The starting design is a 78-residue minibinder that lays one strand alongside a strand of its target, a DUF1488 domain-containing protein from Burkholderiaceae.

Target: MEDSLLLEGNGYYCHCSVFEVKPGAWEASVLFERKSDHATGKTLIDGKRHKLSATFASRDEAMQAVSKYALDHAARDDTGL

Starting binder: NNNGVIRYARIKDDRGDTYPVAFKVVYVGGRIYLIADVDLPKDRVVRARVRISESEVTLPSILAILKDVVNEVVRRFQ

This is the structural model for those sequences.
């Protein structure tokens, strides 16, 4: 089962996702997109996915980690976009 | 259903390279959209939003549209 959260920061949308790869082991990723691409009505939106290397014992821990990661990287323009 | 179930396909471009695509059909304001995330190398993802007709809400039609999407994505983003 997948869980997701949309965050915004520094002109980015951050689509955070967590997923349980096995019982008690969660992984997390974030897909960054530029908000300006959405505002200009583009039909193709460029994005960059970052997968966190860690695994987490719970969904909440995974979501907290990727949420912090996403906002920190967006704030530094360290998204790869 | 305004927020369709996410489905997955592997779509071959005209050059023979294959790309994973996650897609769904959504209904918004009486319009029908195909939303597709095309995975490219180096963790790049291009999201396409394509307006489609009711007659195109079939797997064969969607797969054909995804092929056109993948070819355009490869042309513009590779």
């Amino acid at each position: 089962m997948e869980d997701s959260l949309l965050l915004e920061g520094n002109g980015y949308y951050c689509h955070c996702s967590v997923f349980e790869v096995k019982p008690g082991a969660w992984e997390a990723s974030v897909l960054f997109e530029r908000k300006s691409d959405h505002a200009t009505g583009k039909t193709l939106i460029d994005g960059k996915r970052h997968k966190l290397s860690a695994t987490f014992a719970s969904r909440d821990e995974a979501m907290q980690a990727v949420s912090k990661y996403a906002l920190d990287h967006a704030a530094r323009d360290d998204t790869g976009l | 259903n305004n927020n369709g179930v996410i489905r997955y396909a592997r779509i071959k471009d005209d050059r023979g390279d294959t790309y994973p695509v996650a897609f769904k059909v959504v209904y918004v304001g009486g319009r029908i959209y195909l939303i597709a995330d095309v995975d490219l190398p180096k963790d790049r993802v291009v999201r396409a939003r394509v307006r489609i007709s009711e007659s195109e809400v079939t797997l064969p039609s969607i797969l054909a549209i995804l092929k056109d999407v993948v070819n355009e994505v490869v042309r513009r983003f590779q």

The binder's fourth strand and the loop before it make backbone hydrogen bonds to the target's Thr43, Ile45, Gly47, Lys48 and Arg49. The binder's Val45 rests against the target's Leu31 and Arg49, while its Val46 and helix residues Glu72, Val73, Arg76 and Phe77 gather around the target's Leu44. Salt bridges join the binder's Asp39 to the target's Arg49, and its Arg44 to the target's Asp46.

Every structure and change in binding here is computed; none is measured. Replacements always refer to the binder.

## Position 45

Would the binder bind better or worse after V45E? Worse, the prediction says. Val45 covers the target's Leu31 and part of Arg49 while its backbone pairs with Gly47. The mutant cannot be placed reliably, perhaps because glutamate brings charge to a spot that suits a compact hydrocarbon.

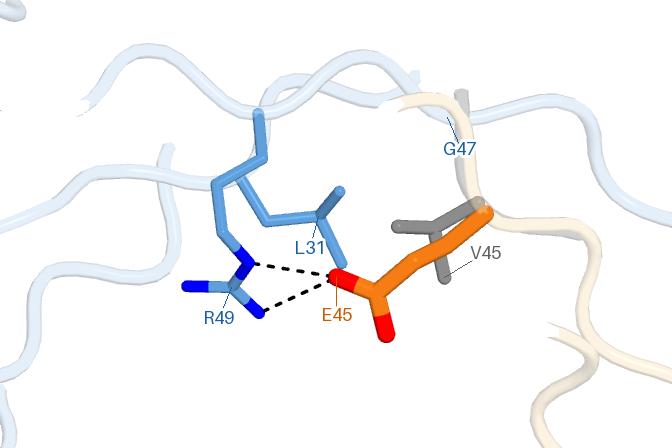
V45E near the target's Leu31, Gly47 and Arg49, with the old side chain gray, the new one orange and target residues blue. Throughout, dashed lines are the polar contacts of just the one model drawn; the text goes by what most predictions agree on, which may be fewer bonds.

## Positions 76 and 77

Does the R76T, F77L mutant outperform the running best? No, it is predicted to underperform. Both original helix residues lean on the target's Leu44, and Phe77 also reaches Asp46. Smaller side chains may cover this patch less well, but no dependable pose emerges, and the two effects cannot be separated.

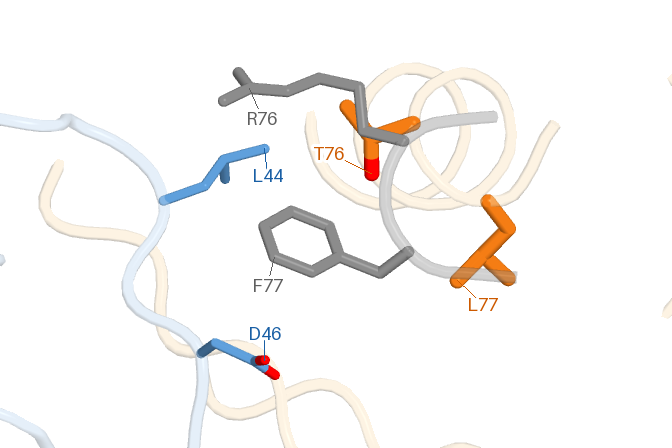
F77L and R76T beside the target's Leu44 and Asp46.

## Positions 43 and 46

Is D43R with V46L bad news for binding? Yes, predicted binding suffers badly. Asp43, in the loop, pairs its backbone with the target's Arg49, and Val46 touches Leu44. The mutant's placement is uncertain. Arginine might repel the target's arginine, or leucine might suit the strand less than valine does.

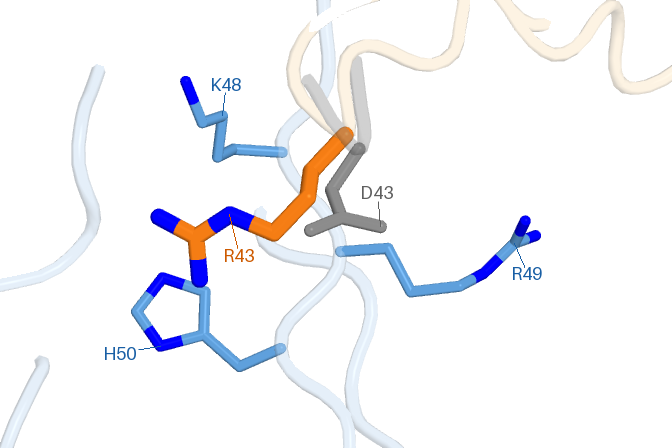
D43R near the target's Lys48, Arg49 and His50.

## Position 48

Does A48I make the binder bind better? No, it is expected to bind worse. Ala48, on the pairing strand, only grazes the target's Thr43 and Leu44. Isoleucine may be too bulky here, although without a trustworthy pose that remains a guess.

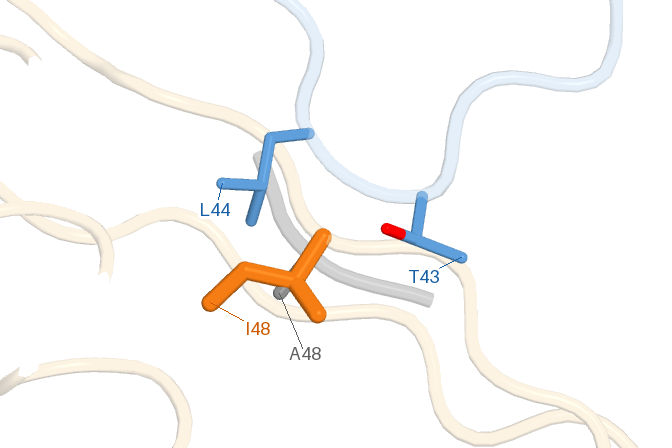
A48I beside the target's Thr43 and Leu44.

## Positions 46 and 76

Would binding be better or worse after V46I and R76L? Neither; the prediction is similar. Ile46 keeps valine's contact with the target's Leu44 and adds Asp46, while Leu76 largely withdraws from Leu44. The changes may offset each other, or both may matter little. The starting design remains the running best.

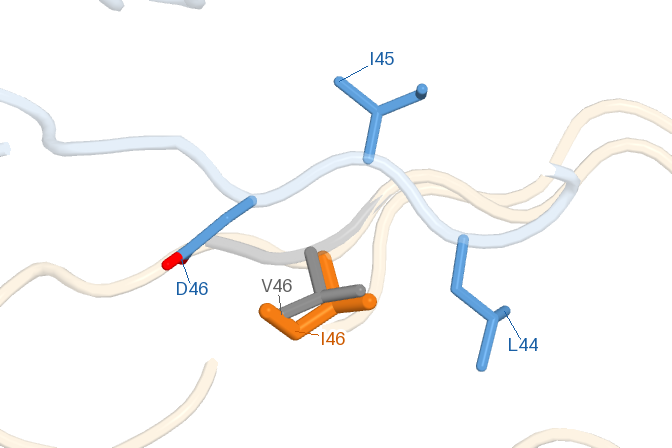
V46I beside the target's Leu44, Ile45 and Asp46.

## Position 47

Does the R47S mutant outperform the running best? Yes, it is predicted to. Arg47 holds the target through a backbone hydrogen bond to Ile45. Serine keeps that bond and adds one to the target's Glu33, so a short polar side chain seems well matched to this spot. R47S carries forward.

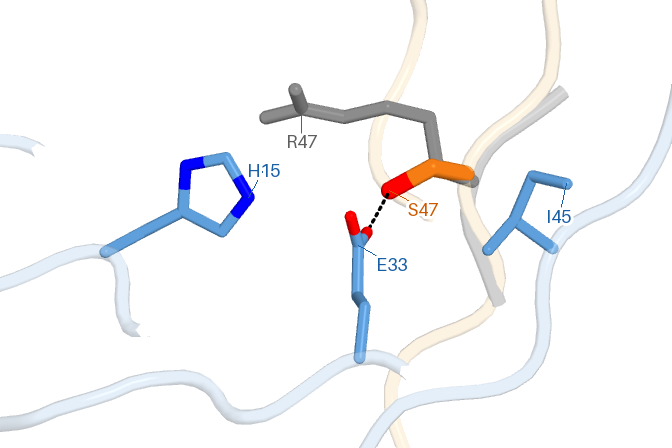
R47S near the target's His15, Glu33 and Ile45.

## Positions 45 and 49

Are V45L and R49T bad news? Yes, computed binding falls sharply. Val45 sits against the target's Leu31 and Arg49 and bonds to Gly47, while the binder's own Arg49 pairs with the target's Thr43. No reliable complex is modelled. Leucine is hydrophobic like valine, so shape may matter at 45, but R49T could equally be responsible.

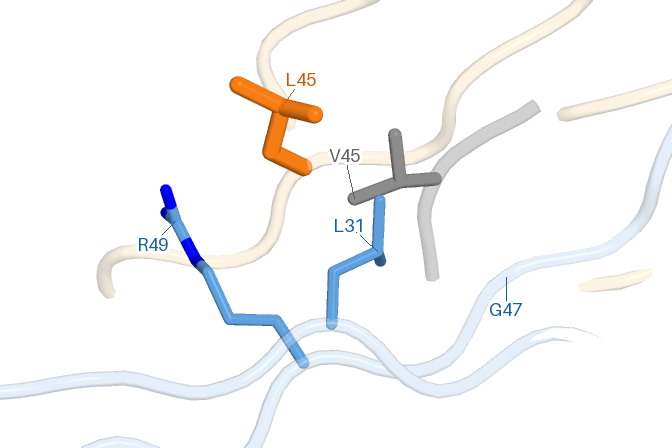
V45L near the target's Leu31, Gly47 and Arg49.

## Positions 68 and 76

Do D68L and R76E improve binding? Yes, predicted binding goes up. Helix position 68 makes no lasting target contact as either residue, and Glu76 only brushes the target's Leu44, which arginine leaned on. The contacts do not explain the gain. Both replacements join the running best.

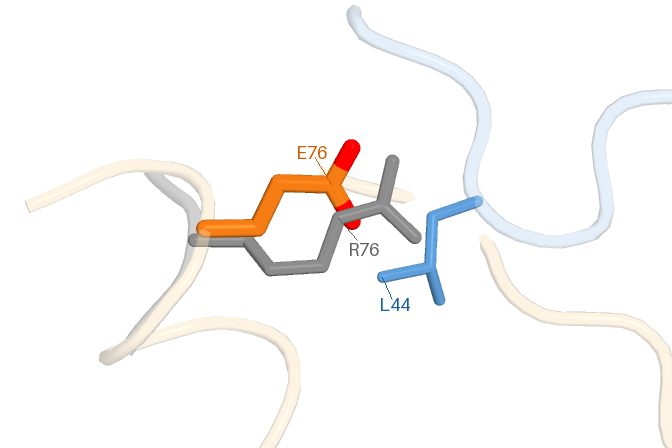
R76E beside the target's Leu44.

## Position 12

Would binding be better or worse after K12E? Far worse, by prediction. Lys12, on the first strand, has no persistent contact with the target. Glutamate forms a salt bridge to the target's Arg49, but the binder shifts position. That attraction may draw it out of a better arrangement, so a new salt bridge need not be a gain.

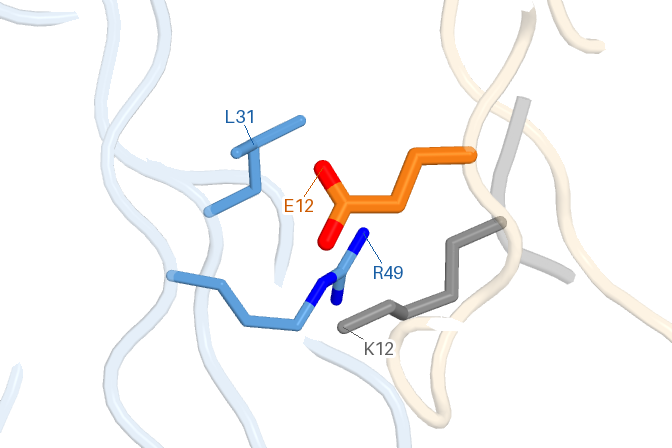
K12E near the target's Leu31 and Arg49, with the old binder laid onto the new pose.

## Positions 37 and 39

Does the D37W, D39E mutant outperform the running best? Yes, in the prediction it does. On the third strand, Trp37 just skims the target's Leu31, as aspartate did, and Glu39 retains the salt bridge to Arg49. Glutamate's reach or tryptophan's nonpolar surface might help, but the contacts cannot tell us. Both are kept.

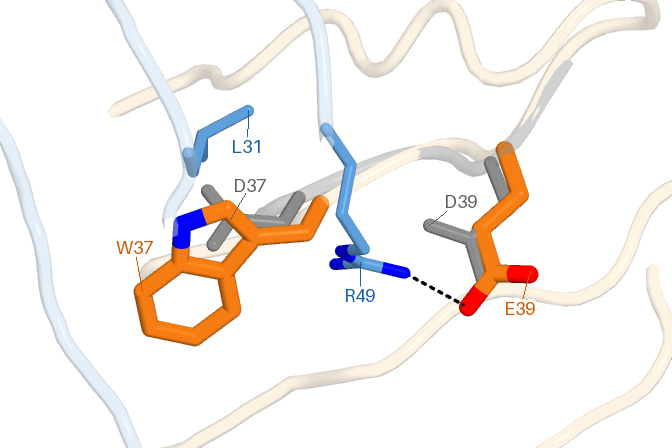
D39E and D37W near the target's Leu31 and Arg49.

## Positions 39 and 77

Is E39D with F77A bad news? Yes, modelled binding drops steeply. Asp39 still bridges to the target's Arg49, whereas Ala77 loses the ring's contacts with Leu44 and Asp46. The missing ring is the more visible explanation, though the shorter acid may contribute.

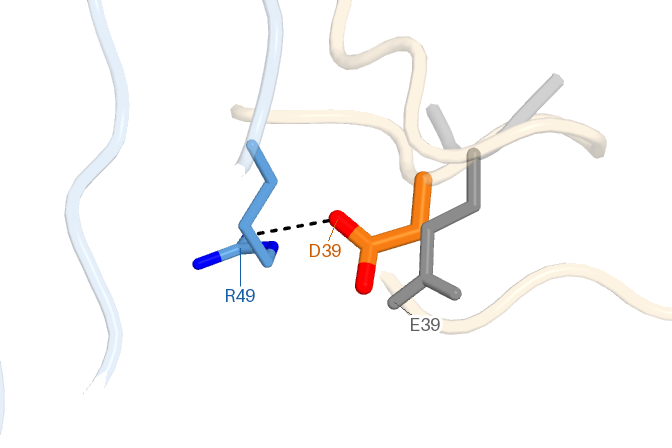
E39D beside the target's Arg49.

## Positions 43 and 47

Do D43N and S47R make the binder bind better? No, it is predicted to bind worse. Asn43 keeps the backbone bond to the target's Arg49 and also rests against it. Arg47 keeps its bond to the target's Ile45, trades serine's hydrogen bond to Glu33 for a salt bridge, and bonds to His38. These richer contacts do not explain the decline, though arginine also trailed serine when compared alone.

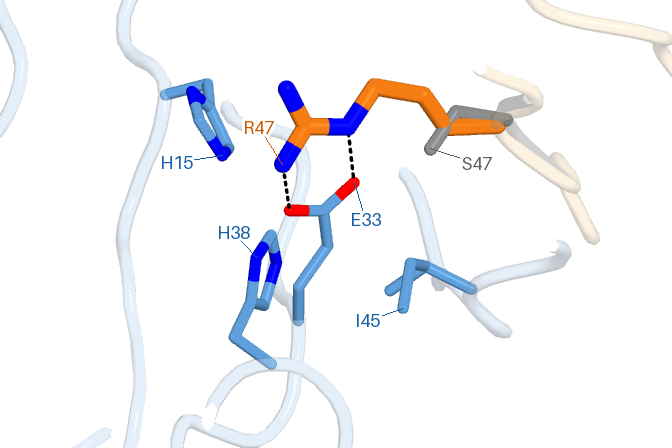
S47R among the target's His15, Glu33, His38 and Ile45.

## Positions 43 and 76

Would binding be better or worse after D43G and E76R? Much worse, apparently, in the model. Gly43 preserves the backbone bond to the target's Arg49. Position 76 lies against the target's Leu44 both before and after, but the binder's Glu72 loses touch with that leucine. Glycine may loosen the loop, or arginine may disturb its helix neighbours.

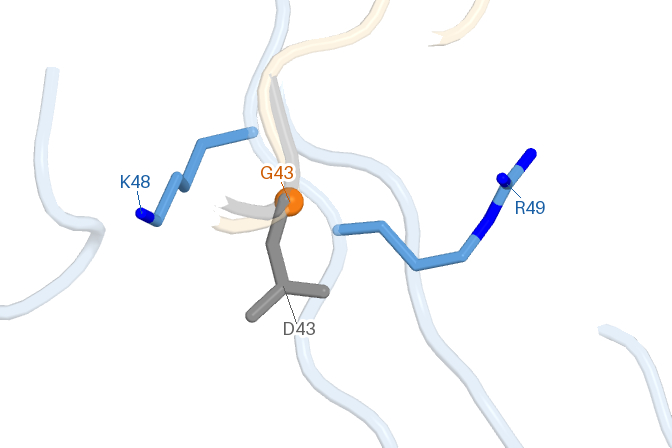
D43G near the target's Lys48 and Arg49.

## Positions 37 and 47

Does the W37Y, S47R mutant outperform the running best? No, it is predicted to underperform by a wide margin. Tyr37 gives up tryptophan's light touch on the target's Leu31, while Arg47 again reaches Glu33 and His38 and pairs with Ile45. Confining a long, flexible arginine may cost more than those bonds repay, though tyrosine's share is unknown.

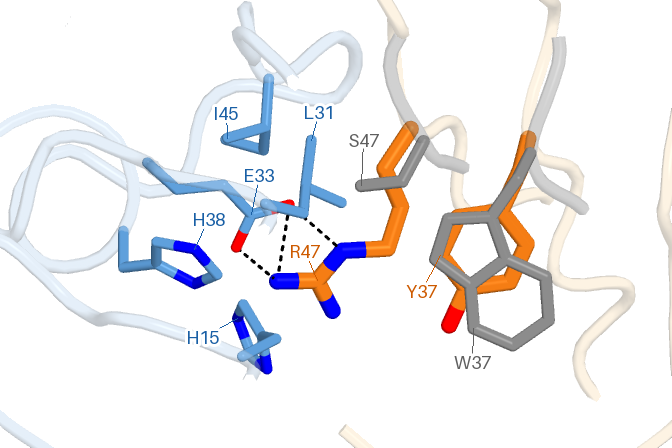
S47R and W37Y among the target's His15, Leu31, Glu33, His38 and Ile45.

## Position 47 again

Is S47L bad news? Yes, predicted binding suffers. Leucine keeps the backbone bond to the target's Ile45 and nestles against that residue, but cannot make serine's hydrogen bond to Glu33. Together with the arginine results, this suggests the position prefers something both small and polar.

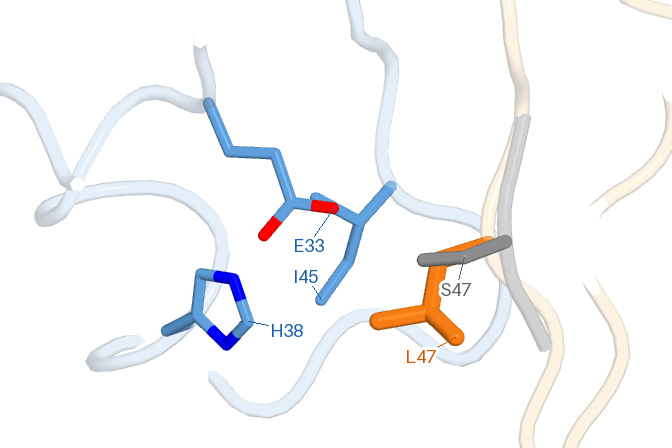
S47L near the target's Glu33, His38 and Ile45.

## Positions 23 and 72

Do F23Y and E72A improve binding? Yes, computed binding rises. Position 23, on the second strand, makes no sustained target contact either way, and Ala72 scarcely reaches the target's Leu44, which glutamate rested on. The contacts offer no explanation, although alanine generally favors helices. Both replacements are kept.

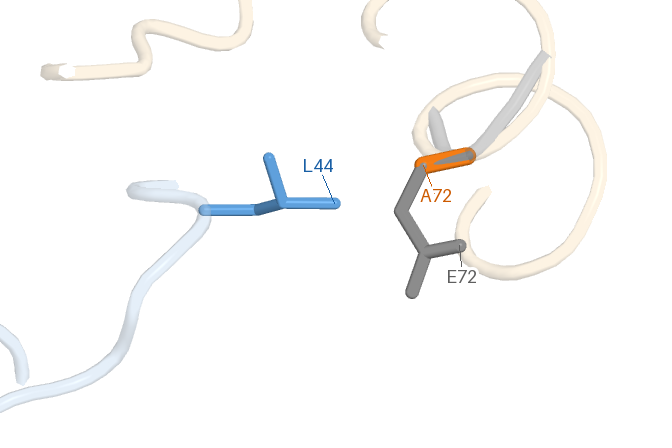
E72A beside the target's Leu44.

## What this target wants

The best design overall carries F23Y, D37W, D39E, R47S, D68L, E72A and R76E. It is predicted to bind far better than the start, with a confidently modelled interface.

Final binder: NNNGVIRYARIKDDRGDTYPVAYKVVYVGGRIYLIAWVELPKDRVVSARVRISESEVTLPSILAILKLVVNAVVREFQ

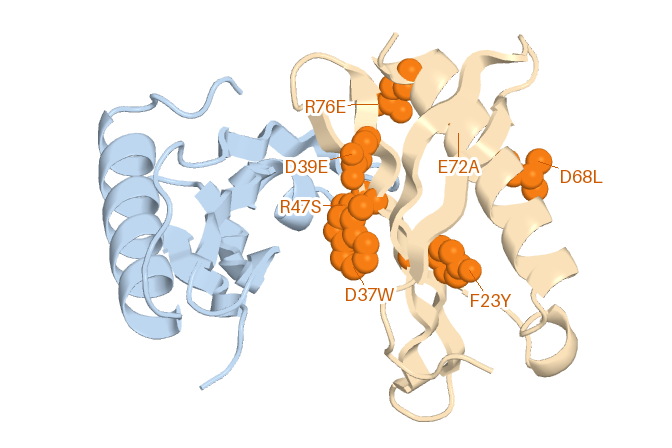
The final complex, with the target pale blue, the binder pale orange and side chains that differ from the start as orange spheres.

The predictions favor a binder whose residues 42 to 47 hold the target's exposed strand through backbone hydrogen bonds. Along that stretch they favor compact, hydrophobic Val45 against the target's Leu31 and Arg49, and small, polar Ser47 facing Glu33. Position 48 does better as alanine than as isoleucine.

Around the target's Leu44, the favored design keeps the binder's Val46, Val73 and aromatic Phe77, with Glu76 alongside. It also offers an acid at 39 to the target's Arg49, and Arg44 to the target's Asp46. Support for Asp43, Trp37, Phe77 and the other helix choices comes only from combined replacements, so their individual value is less certain.

The predictions argue against glutamate at binder positions 12 and 45, against arginine or leucine at 47, and, more tentatively, against shrinking Phe77 or replacing Asp43. Extra contacts alone are a poor guide, since several mutants gain them and still lose predicted binding.